# Reading a heavy-chain and light-chain interface on a *Streptomyces* cellulose-binding domain

The surface covered here is a patch of β-strands edged by loops, with two exposed tryptophans standing among charged and polar side chains. It belongs to a cellulose-binding domain-containing protein from *Streptomyces*, and the binder is an antibody Fv. Every structure and every binding effect described below is computed; none has been measured.

Target sequence: MVGLASPAEAATSATATYAKVSDWGTGFEGKWTVKNTGTTSLASWTVEWDFPSGTSVTSAWDADVTSSGTHWTAKNKSWNGTLAPGASVSFGFNGAGPGAPSGCKLNGGSCDGGSVPGDNPPSAPAVPYTHPPLP

Starting binder, heavy chain and light chain: VH: QVQLQESGPGLVKPSETLSLTCTVSGGSMNPNIDYFTWIRQSPGKGLEWIGHILLPTVRPYNPSLKSRLTISIDTSKTQFSLKLSSVTAADTAIYYCVRHDRSRKEWIWGQGTMVTVSS VL: DIQMTQSPSSLSASVGDRVTITCQASQDIIDFLNWYQQKPGKAPKLLIYDASNLQTGVPSRFSGSGSGTDFTFTISSLQPEDIATYFCQHTYGNVGAFGGGTKVEIK

Modelled complex:
Amino acid sequence: MVGLASPAEAATSATATYAKVSDWGTGFEGKWTVKNTGTTSLASWTVEWDFPSGTSVTSAWDADVTSSGTHWTAKNKSWNGTLAPGASVSFGFNGAGPGAPSGCKLNGGSCDGGSVPGDNPPSAPAVPYTHPPLP
Amino acid sequence: QVQLQESGPGLVKPSETLSLTCTVSGGSMNPNIDYFTWIRQSPGKGLEWIGHILLPTVRPYNPSLKSRLTISIDTSKTQFSLKLSSVTAADTAIYYCVRHDRSRKEWIWGQGTMVTVSS
Amino acid sequence: DIQMTQSPSSLSASVGDRVTITCQASQDIIDFLNWYQQKPGKAPKLLIYDASNLQTGVPSRFSGSGSGTDFTFTISSLQPEDIATYFCQHTYGNVGAFGGGTKVEIK
Repeated sequence: MVGLASPAEAATSATATYAKVSDWGTGFEGKWTVKNTGTTSLASWTVEWDFPSGTSVTSAWDADVTSSGTHWTAKNKSWNGTLAPGASVSFGFNGAGPGAPSGCKLNGGSCDGGSVPGDNPPSAPAVPYTHPPLP
Repeated sequence: QVQLQESGPGLVKPSETLSLTCTVSGGSMNPNIDYFTWIRQSPGKGLEWIGHILLPTVRPYNPSLKSRLTISIDTSKTQFSLKLSSVTAADTAIYYCVRHDRSRKEWIWGQGTMVTVSS
Repeated sequence: DIQMTQSPSSLSASVGDRVTITCQASQDIIDFLNWYQQKPGKAPKLLIYDASNLQTGVPSRFSGSGSGTDFTFTISSLQPEDIATYFCQHTYGNVGAFGGGTKVEIK
């Protein structure tokens, strides 16, 4: 069945909002808050953002934070992914370096209250990995 | 189950150094995630944040106290401490140690220890 | 330094009354504000964190609201065991500051 799409996950309205909680010069504390502003449940959440080169997450809580280059991903824990309509969750981190998040995505959608998937976007199908040759 | 207990002299003479220790029991200390804080309370100033331990090496201090203040941590003893030099009667207060577990959203206070600065 | 102005400094109300306490920050602190209850001879106890989140084990008659510079703490139906002094505290930046407190008494 070539070209058949999987059923779409139910969508909702949601926001992901960043704040710098404190800054002590050699580091800072950041906090992301995810809020379900829609009428259907959010089953899980993934927040993505970019930091400028030289800025990083050094420790985190209440999310699983990973990176690839300057792109950062935070996924819900097993116990905090489901958000009923109107509910919020936050996670925090210690960071190092200058700069602030940009390019926010929430479940692959916008972070500013538009429609987002009700669950994390499925992973792309596995494809042959191609790696640029090293210099 | 985590508990905090302040210990140290209840009476300190003016111009001497006030030294307090907070012992954390019922759990480990991880300054990479949690804050460890000293707060005092006096009739004239109410609740006053003294300073805290953030990460192994970062010590944000109240600017009004920072010239006289040292806060330190010993994770192997599960203790953190306060030294305030050149004390005056204005330093008479109940001193609290506090742990802020940022993941569990818990603020755990010690019982407080009264310190009187008097000749 | 961010200053916290808390009002009223004291109030007296009957059991079952709705009680409202306010704090105003001298600059925008987003939602980084905690509310504490302190009974005589005891350490402060956290009731509300980050403006509106109820701490585990705290009765649902306690609530908080607000953002930016203006924050409100509410006891929806005052109980005899709620006699205490209540404090706000901002947690924005390196060193926090407390409001002056509100002593709550039963008529």

Numbering runs sequentially along each chain as shown, not by an antibody scheme.

In the starting model, the heavy chain covers both tryptophans. Leu54, Leu55 and Val58 of CDR-H2 pack on target Trp24, while Ile33 of CDR-H1 packs on target Trp61. CDR-H3 adds polar contacts: Arg102 pairs with target Glu29, and Lys105 with target Asp62. The light chain sits over the strands, with Phe32 against target Ala19, Val21 and Lys31, and Asp50 paired with target Lys31.

Each candidate below is built on the incumbent, the best design so far, and is compared with it.

## Heavy-chain Pro60Phe

Pro60 lies in CDR-H2 and has no steady contact with the target. The change to phenylalanine leaves predicted affinity about the same, so the incumbent stays. Phe60 does reach target Trp24, and light-chain Asn94 now packs on target Ser22. However, heavy-chain Arg102 loses its hydrogen bond to target Asn94, and Ser103 loses its contacts with target Trp61 and Asp62. The new aromatic contact is probably offset by these losses.

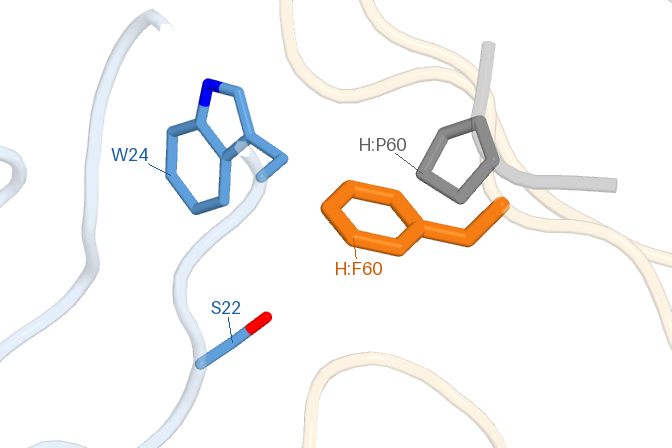
Heavy-chain Pro60Phe beside target Ser22 and Trp24, with the old side chain in gray, the new one in orange and target residues in blue. Dashes in these pictures mark polar contacts in a single prediction; the description keeps to bonds found in a majority of the models.

## Heavy-chain Tyr35Lys with heavy-chain Arg59Lys

Tyr35, in CDR-H1, hydrogen-bonds to target Glu29; Arg59, in CDR-H2, has no steady target contact. With both replaced by lysine, predicted binding is stronger, and this candidate becomes the incumbent. Neither lysine makes a steady contact in the model, and the backbone of heavy-chain Asn32 loses its hydrogen bond to target Ser59. The contacts therefore don't explain the gain, and it can't be assigned to either change alone.

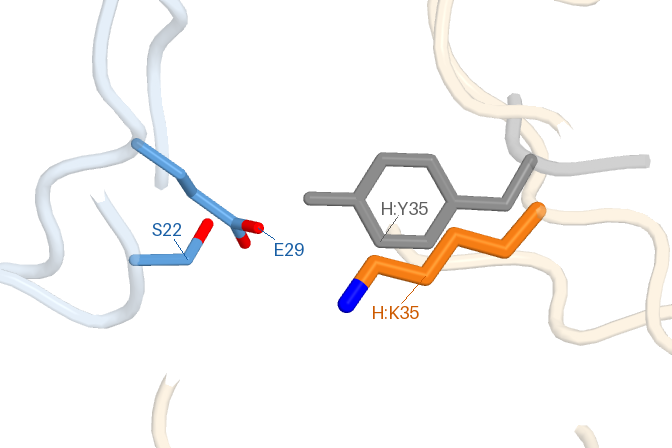
Heavy-chain Tyr35Lys, shown with target Ser22 and Glu29.

## Heavy-chain Val58Phe with light-chain Ile30Phe

Val58 packs on target Trp24 from CDR-H2, while Ile30, in CDR-L1, only grazes target Ala19. Together the two changes are expected neither to help nor to hurt appreciably, and the incumbent is kept. Phe58 still packs on Trp24, and light-chain Phe30 has no steady contact. One nonpolar side chain has replaced another against the tryptophan, which may be why little changes.

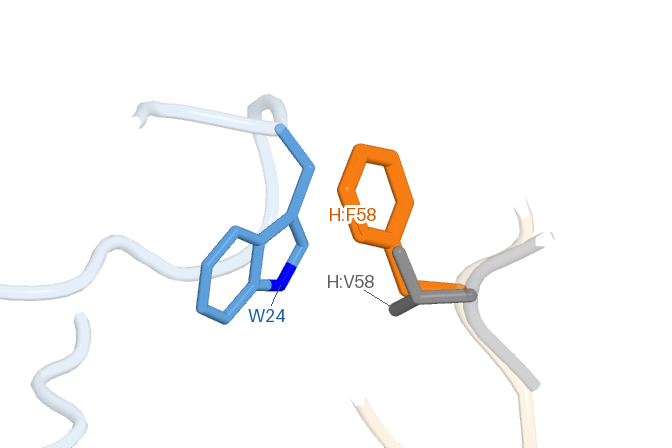
Heavy-chain Val58Phe against target Trp24.

## Heavy-chain Leu54Phe

Leu54 is another CDR-H2 residue that packs on target Trp24. Changing it to phenylalanine makes almost no difference to predicted affinity, and the incumbent remains. Phe54 keeps the tryptophan contact. Elsewhere, Lys35 forms a salt bridge with target Glu29 and the Asn32 backbone regains its bond to target Ser59, but Arg102 loses its packing on Glu29 and its hydrogen bond to target Asn94, and Ser103 no longer packs on target Trp61. These gains and losses plausibly cancel.

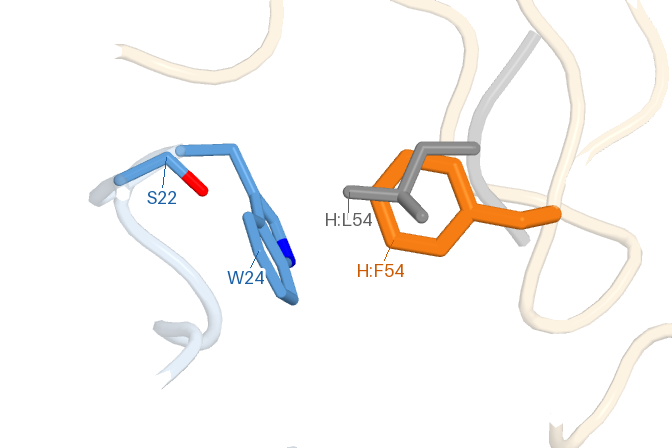
Heavy-chain Leu54Phe, shown with target Ser22 and Trp24.

## Heavy-chain Arg102Tyr with light-chain Asp31Val

Arg102, in CDR-H3, packs on target Glu29 and Trp61, forms a salt bridge with Glu29 and hydrogen-bonds to target Asn94. Light-chain Asp31 sits at the margin, near target Lys31. This pair of changes is predicted to destabilize the complex, and the incumbent stands. Tyr102 keeps only the contact with Trp61, the binder shifts on the target, and Ser103 loses its contacts. A neutral tyrosine can't replace arginine's charge pairing with Glu29, which probably contributes, though the light-chain change may matter too.

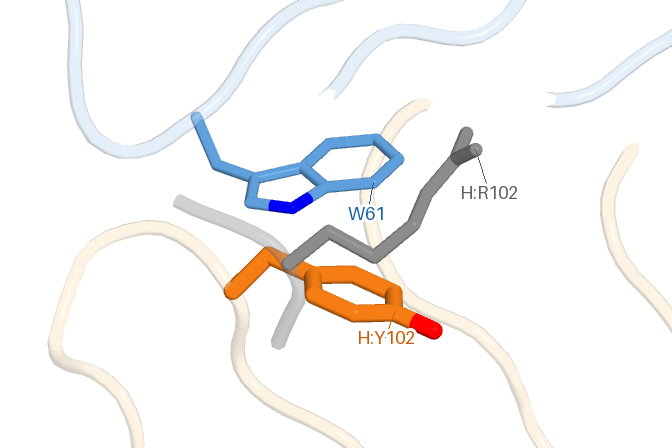
Heavy-chain Arg102Tyr near target Trp61, with the old binder laid onto the new pose.

## Heavy-chain Leu55Gln

In the incumbent, Leu55 of CDR-H2 makes only light contact with target Trp24 and Asn94. Glutamine here is expected to hurt badly, and the candidate is dropped. Gln55 lies near target Thr58 and Asn94 but no longer touches Trp24. Arg102 also loses its packing on Glu29, and Ser103 its contacts with Trp61 and Asp62. The likely reason is that a polar side chain is a poor substitute for leucine beside a tryptophan.

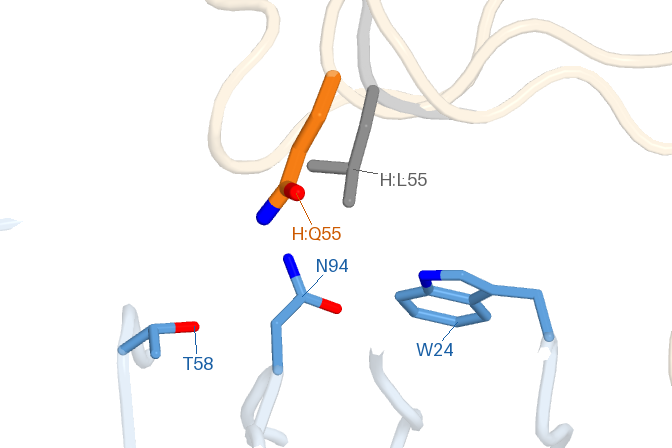
Heavy-chain Leu55Gln, shown with target Trp24, Thr58 and Asn94.

## Heavy-chain Arg102Leu with heavy-chain Lys105Arg

Arg102 engages target Glu29, Trp61 and Asn94 as before, and Lys105, also in CDR-H3, forms a salt bridge with target Asp62. With both changed, predicted affinity is far lower, and the incumbent is retained. The model doesn't settle on a reliable placement of this binder, so its new contacts can't be read. Leucine removes the positive charge facing Glu29, a plausible cause, but the trial doesn't separate the two changes.

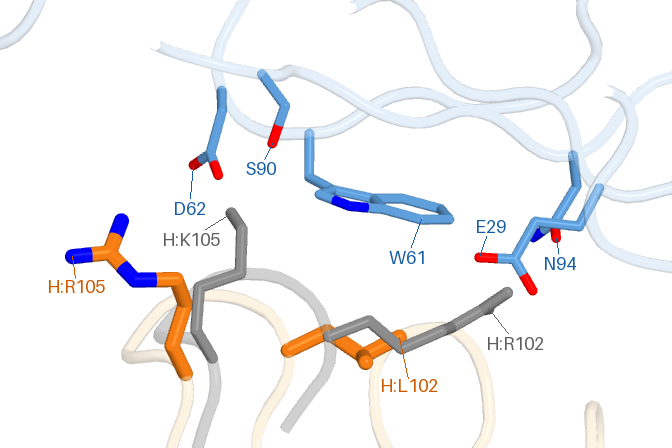
Heavy-chain Arg102Leu and Lys105Arg near target Glu29, Trp61, Asp62, Ser90 and Asn94, with the variant laid onto the earlier design's pose.

## Heavy-chain Ile33Asn with light-chain Asp31Phe

Ile33, in CDR-H1, packs on target Trp61; light-chain Asp31 is again at the margin near target Lys31. Predicted binding is weaker with these two changes, so neither is carried forward. Asn33 merely brushes Trp61, while light-chain Phe31 gains packing on target Thr33. Swapping a nonpolar side chain for a polar one against tryptophan is a likely contributor, but the pairing leaves its share uncertain.

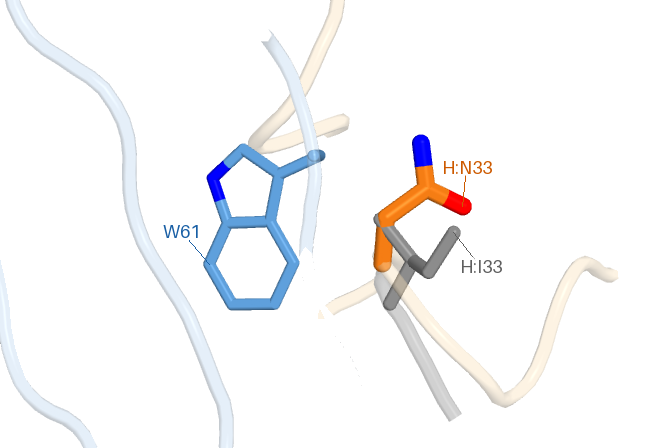
Heavy-chain Ile33Asn beside target Trp61.

## Heavy-chain Asp34Leu

Asp34 is in CDR-H1 and makes no steady contact with the target. Its change to leucine is predicted to stabilize the complex, and the candidate takes over as the incumbent. Leu34 makes no steady contact either. The contacts offer no explanation for the gain.

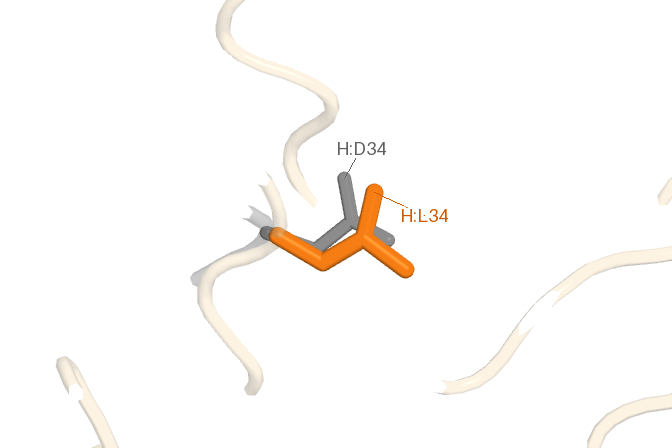
Heavy-chain Asp34Leu, with no target residue close enough to be drawn.

## Heavy-chain Ser103Thr

Ser103, in CDR-H3, packs on target Trp61 and hydrogen-bonds to target Asp62. Adding one methyl group by changing it to threonine is predicted to destabilize the complex severely, and the incumbent holds. Thr103 has only marginal contact with both residues, and neighboring Arg102 loses its packing on Glu29 and its hydrogen bond to Asn94. The site probably has little room for added bulk.

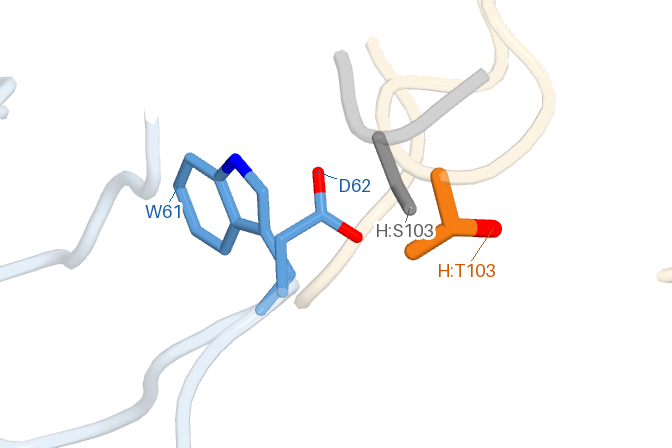
Heavy-chain Ser103Thr, shown with target Trp61 and Asp62.

## Heavy-chain Ser103Lys with heavy-chain Lys105Arg

The starting contacts are Ser103 with target Trp61 and Asp62, and the salt bridge from Lys105 to Asp62. The double change is expected to hurt greatly, and the incumbent is unchanged. Lys103 still packs on Trp61 but lacks the hydrogen bond to Asp62, whereas Arg105 preserves the salt bridge. The much larger side chain at 103 may be the problem, although Lys105Arg can't be cleared.

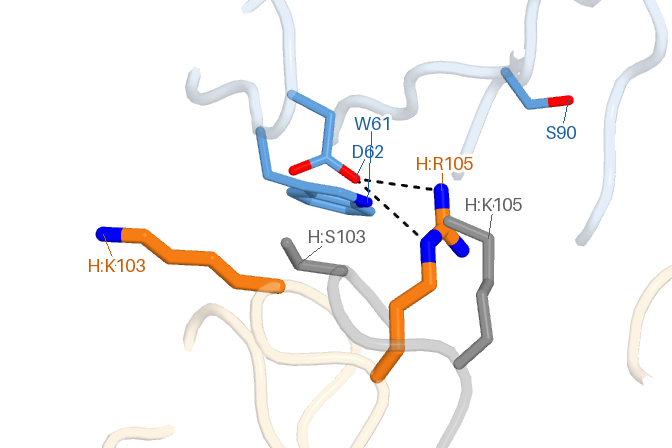
Heavy-chain Ser103Lys and Lys105Arg, shown with target Trp61, Asp62 and Ser90.

## Heavy-chain Leu54Phe, with Leu34 in place

The CDR-H2 change is tested again, now in an incumbent that carries Leu34. As before, Leu54 packs on target Trp24. This time predicted affinity is higher, and Phe54 is carried forward. It stays on Trp24, and neighboring Leu55 now also packs on target Asn94. Aromatic packing on tryptophan may help, but the earlier neutral result suggests that the benefit depends on the rest of the binder.

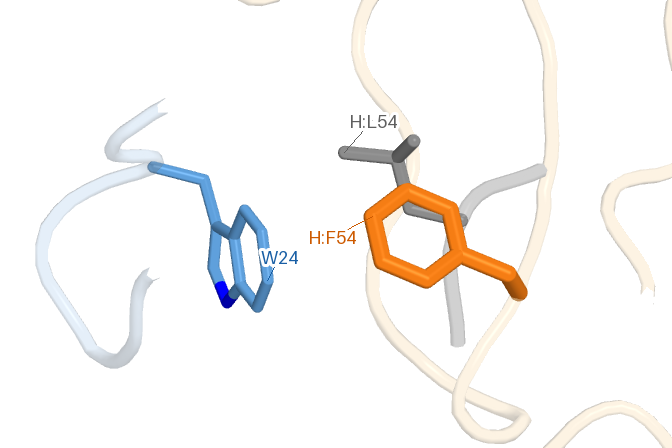
Heavy-chain Leu54Phe against target Trp24.

## Light-chain Asn53Ser

Asn53, in CDR-L2, has no steady target contact. Replacing it with serine leaves predicted binding essentially level, and the incumbent stays. Ser53 makes no steady contact either, in keeping with a position that plays little direct part in the interface.

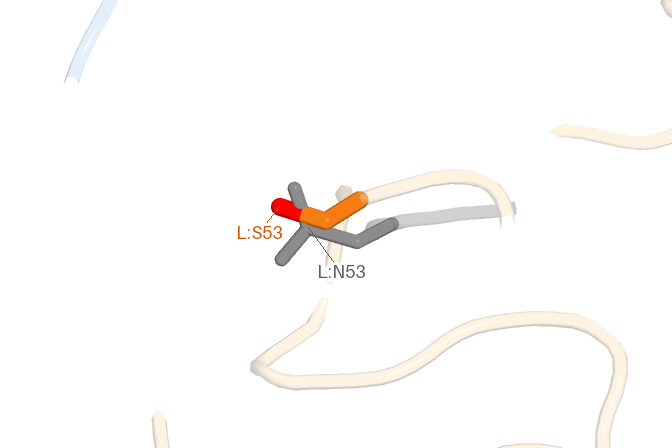
Light-chain Asn53Ser, with no target residue close enough to be drawn.

## Light-chain Asn53Ser with light-chain Gly96Lys

The serine change returns, joined by lysine at Gly96 in CDR-L3; neither original residue steadily touches the target. Predicted affinity is again much the same, so the incumbent is not replaced. Neither new side chain gains a steady contact, and the added positive charge appears to find no partner.

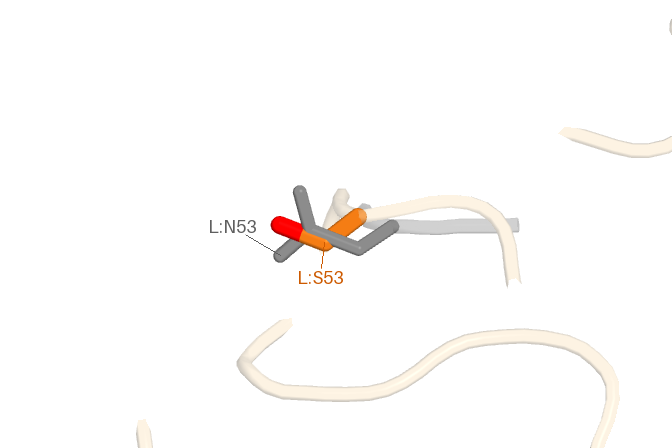
Light-chain Asn53Ser in the candidate that also carries Gly96Lys, with no target residue close enough to be drawn.

## The final design

The overall best is the incumbent with heavy-chain Leu34, Lys35, Phe54 and Lys59; its light chain is unchanged. Its predicted binding is far stronger than that of the starting design. In its model, Lys35 forms a salt bridge with target Glu29, alongside the one from Arg102.

Final binder: VH: QVQLQESGPGLVKPSETLSLTCTVSGGSMNPNILKFTWIRQSPGKGLEWIGHIFLPTVKPYNPSLKSRLTISIDTSKTQFSLKLSSVTAADTAIYYCVRHDRSRKEWIWGQGTMVTVSS VL: DIQMTQSPSSLSASVGDRVTITCQASQDIIDFLNWYQQKPGKAPKLLIYDASNLQTGVPSRFSGSGSGTDFTFTISSLQPEDIATYFCQHTYGNVGAFGGGTKVEIK

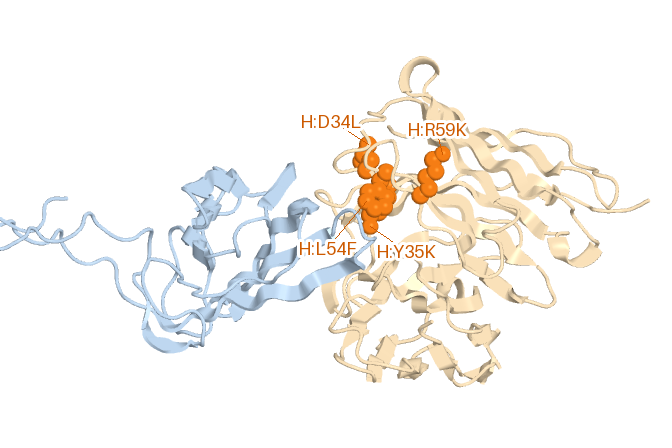
The whole final complex, with the target in pale blue, the binder in pale orange and the side chains that differ from the start as orange spheres.

## What this target wants from a binder

The predictions favor nonpolar side chains over the two tryptophans. For target Trp24, that means leucine at heavy-chain 55, not glutamine, with phenylalanine at 54 neutral or helpful depending on the background. Position 58 appears to accept valine or phenylalanine. For target Trp61, isoleucine at heavy-chain 33 looks preferable to asparagine, though that test included a second change.

In CDR-H3, the predictions favor keeping a small serine at 103, since even threonine is costly. They also favor arginine at 102, facing target Glu29; both replacements fared poorly, but each had a companion change. A positive charge at 105 suits target Asp62, while the choice between lysine and arginine remains unresolved.

Contacts aren't the whole story: Asp34Leu is expected to help without touching the target, and Pro60Phe gains a contact without a predicted benefit.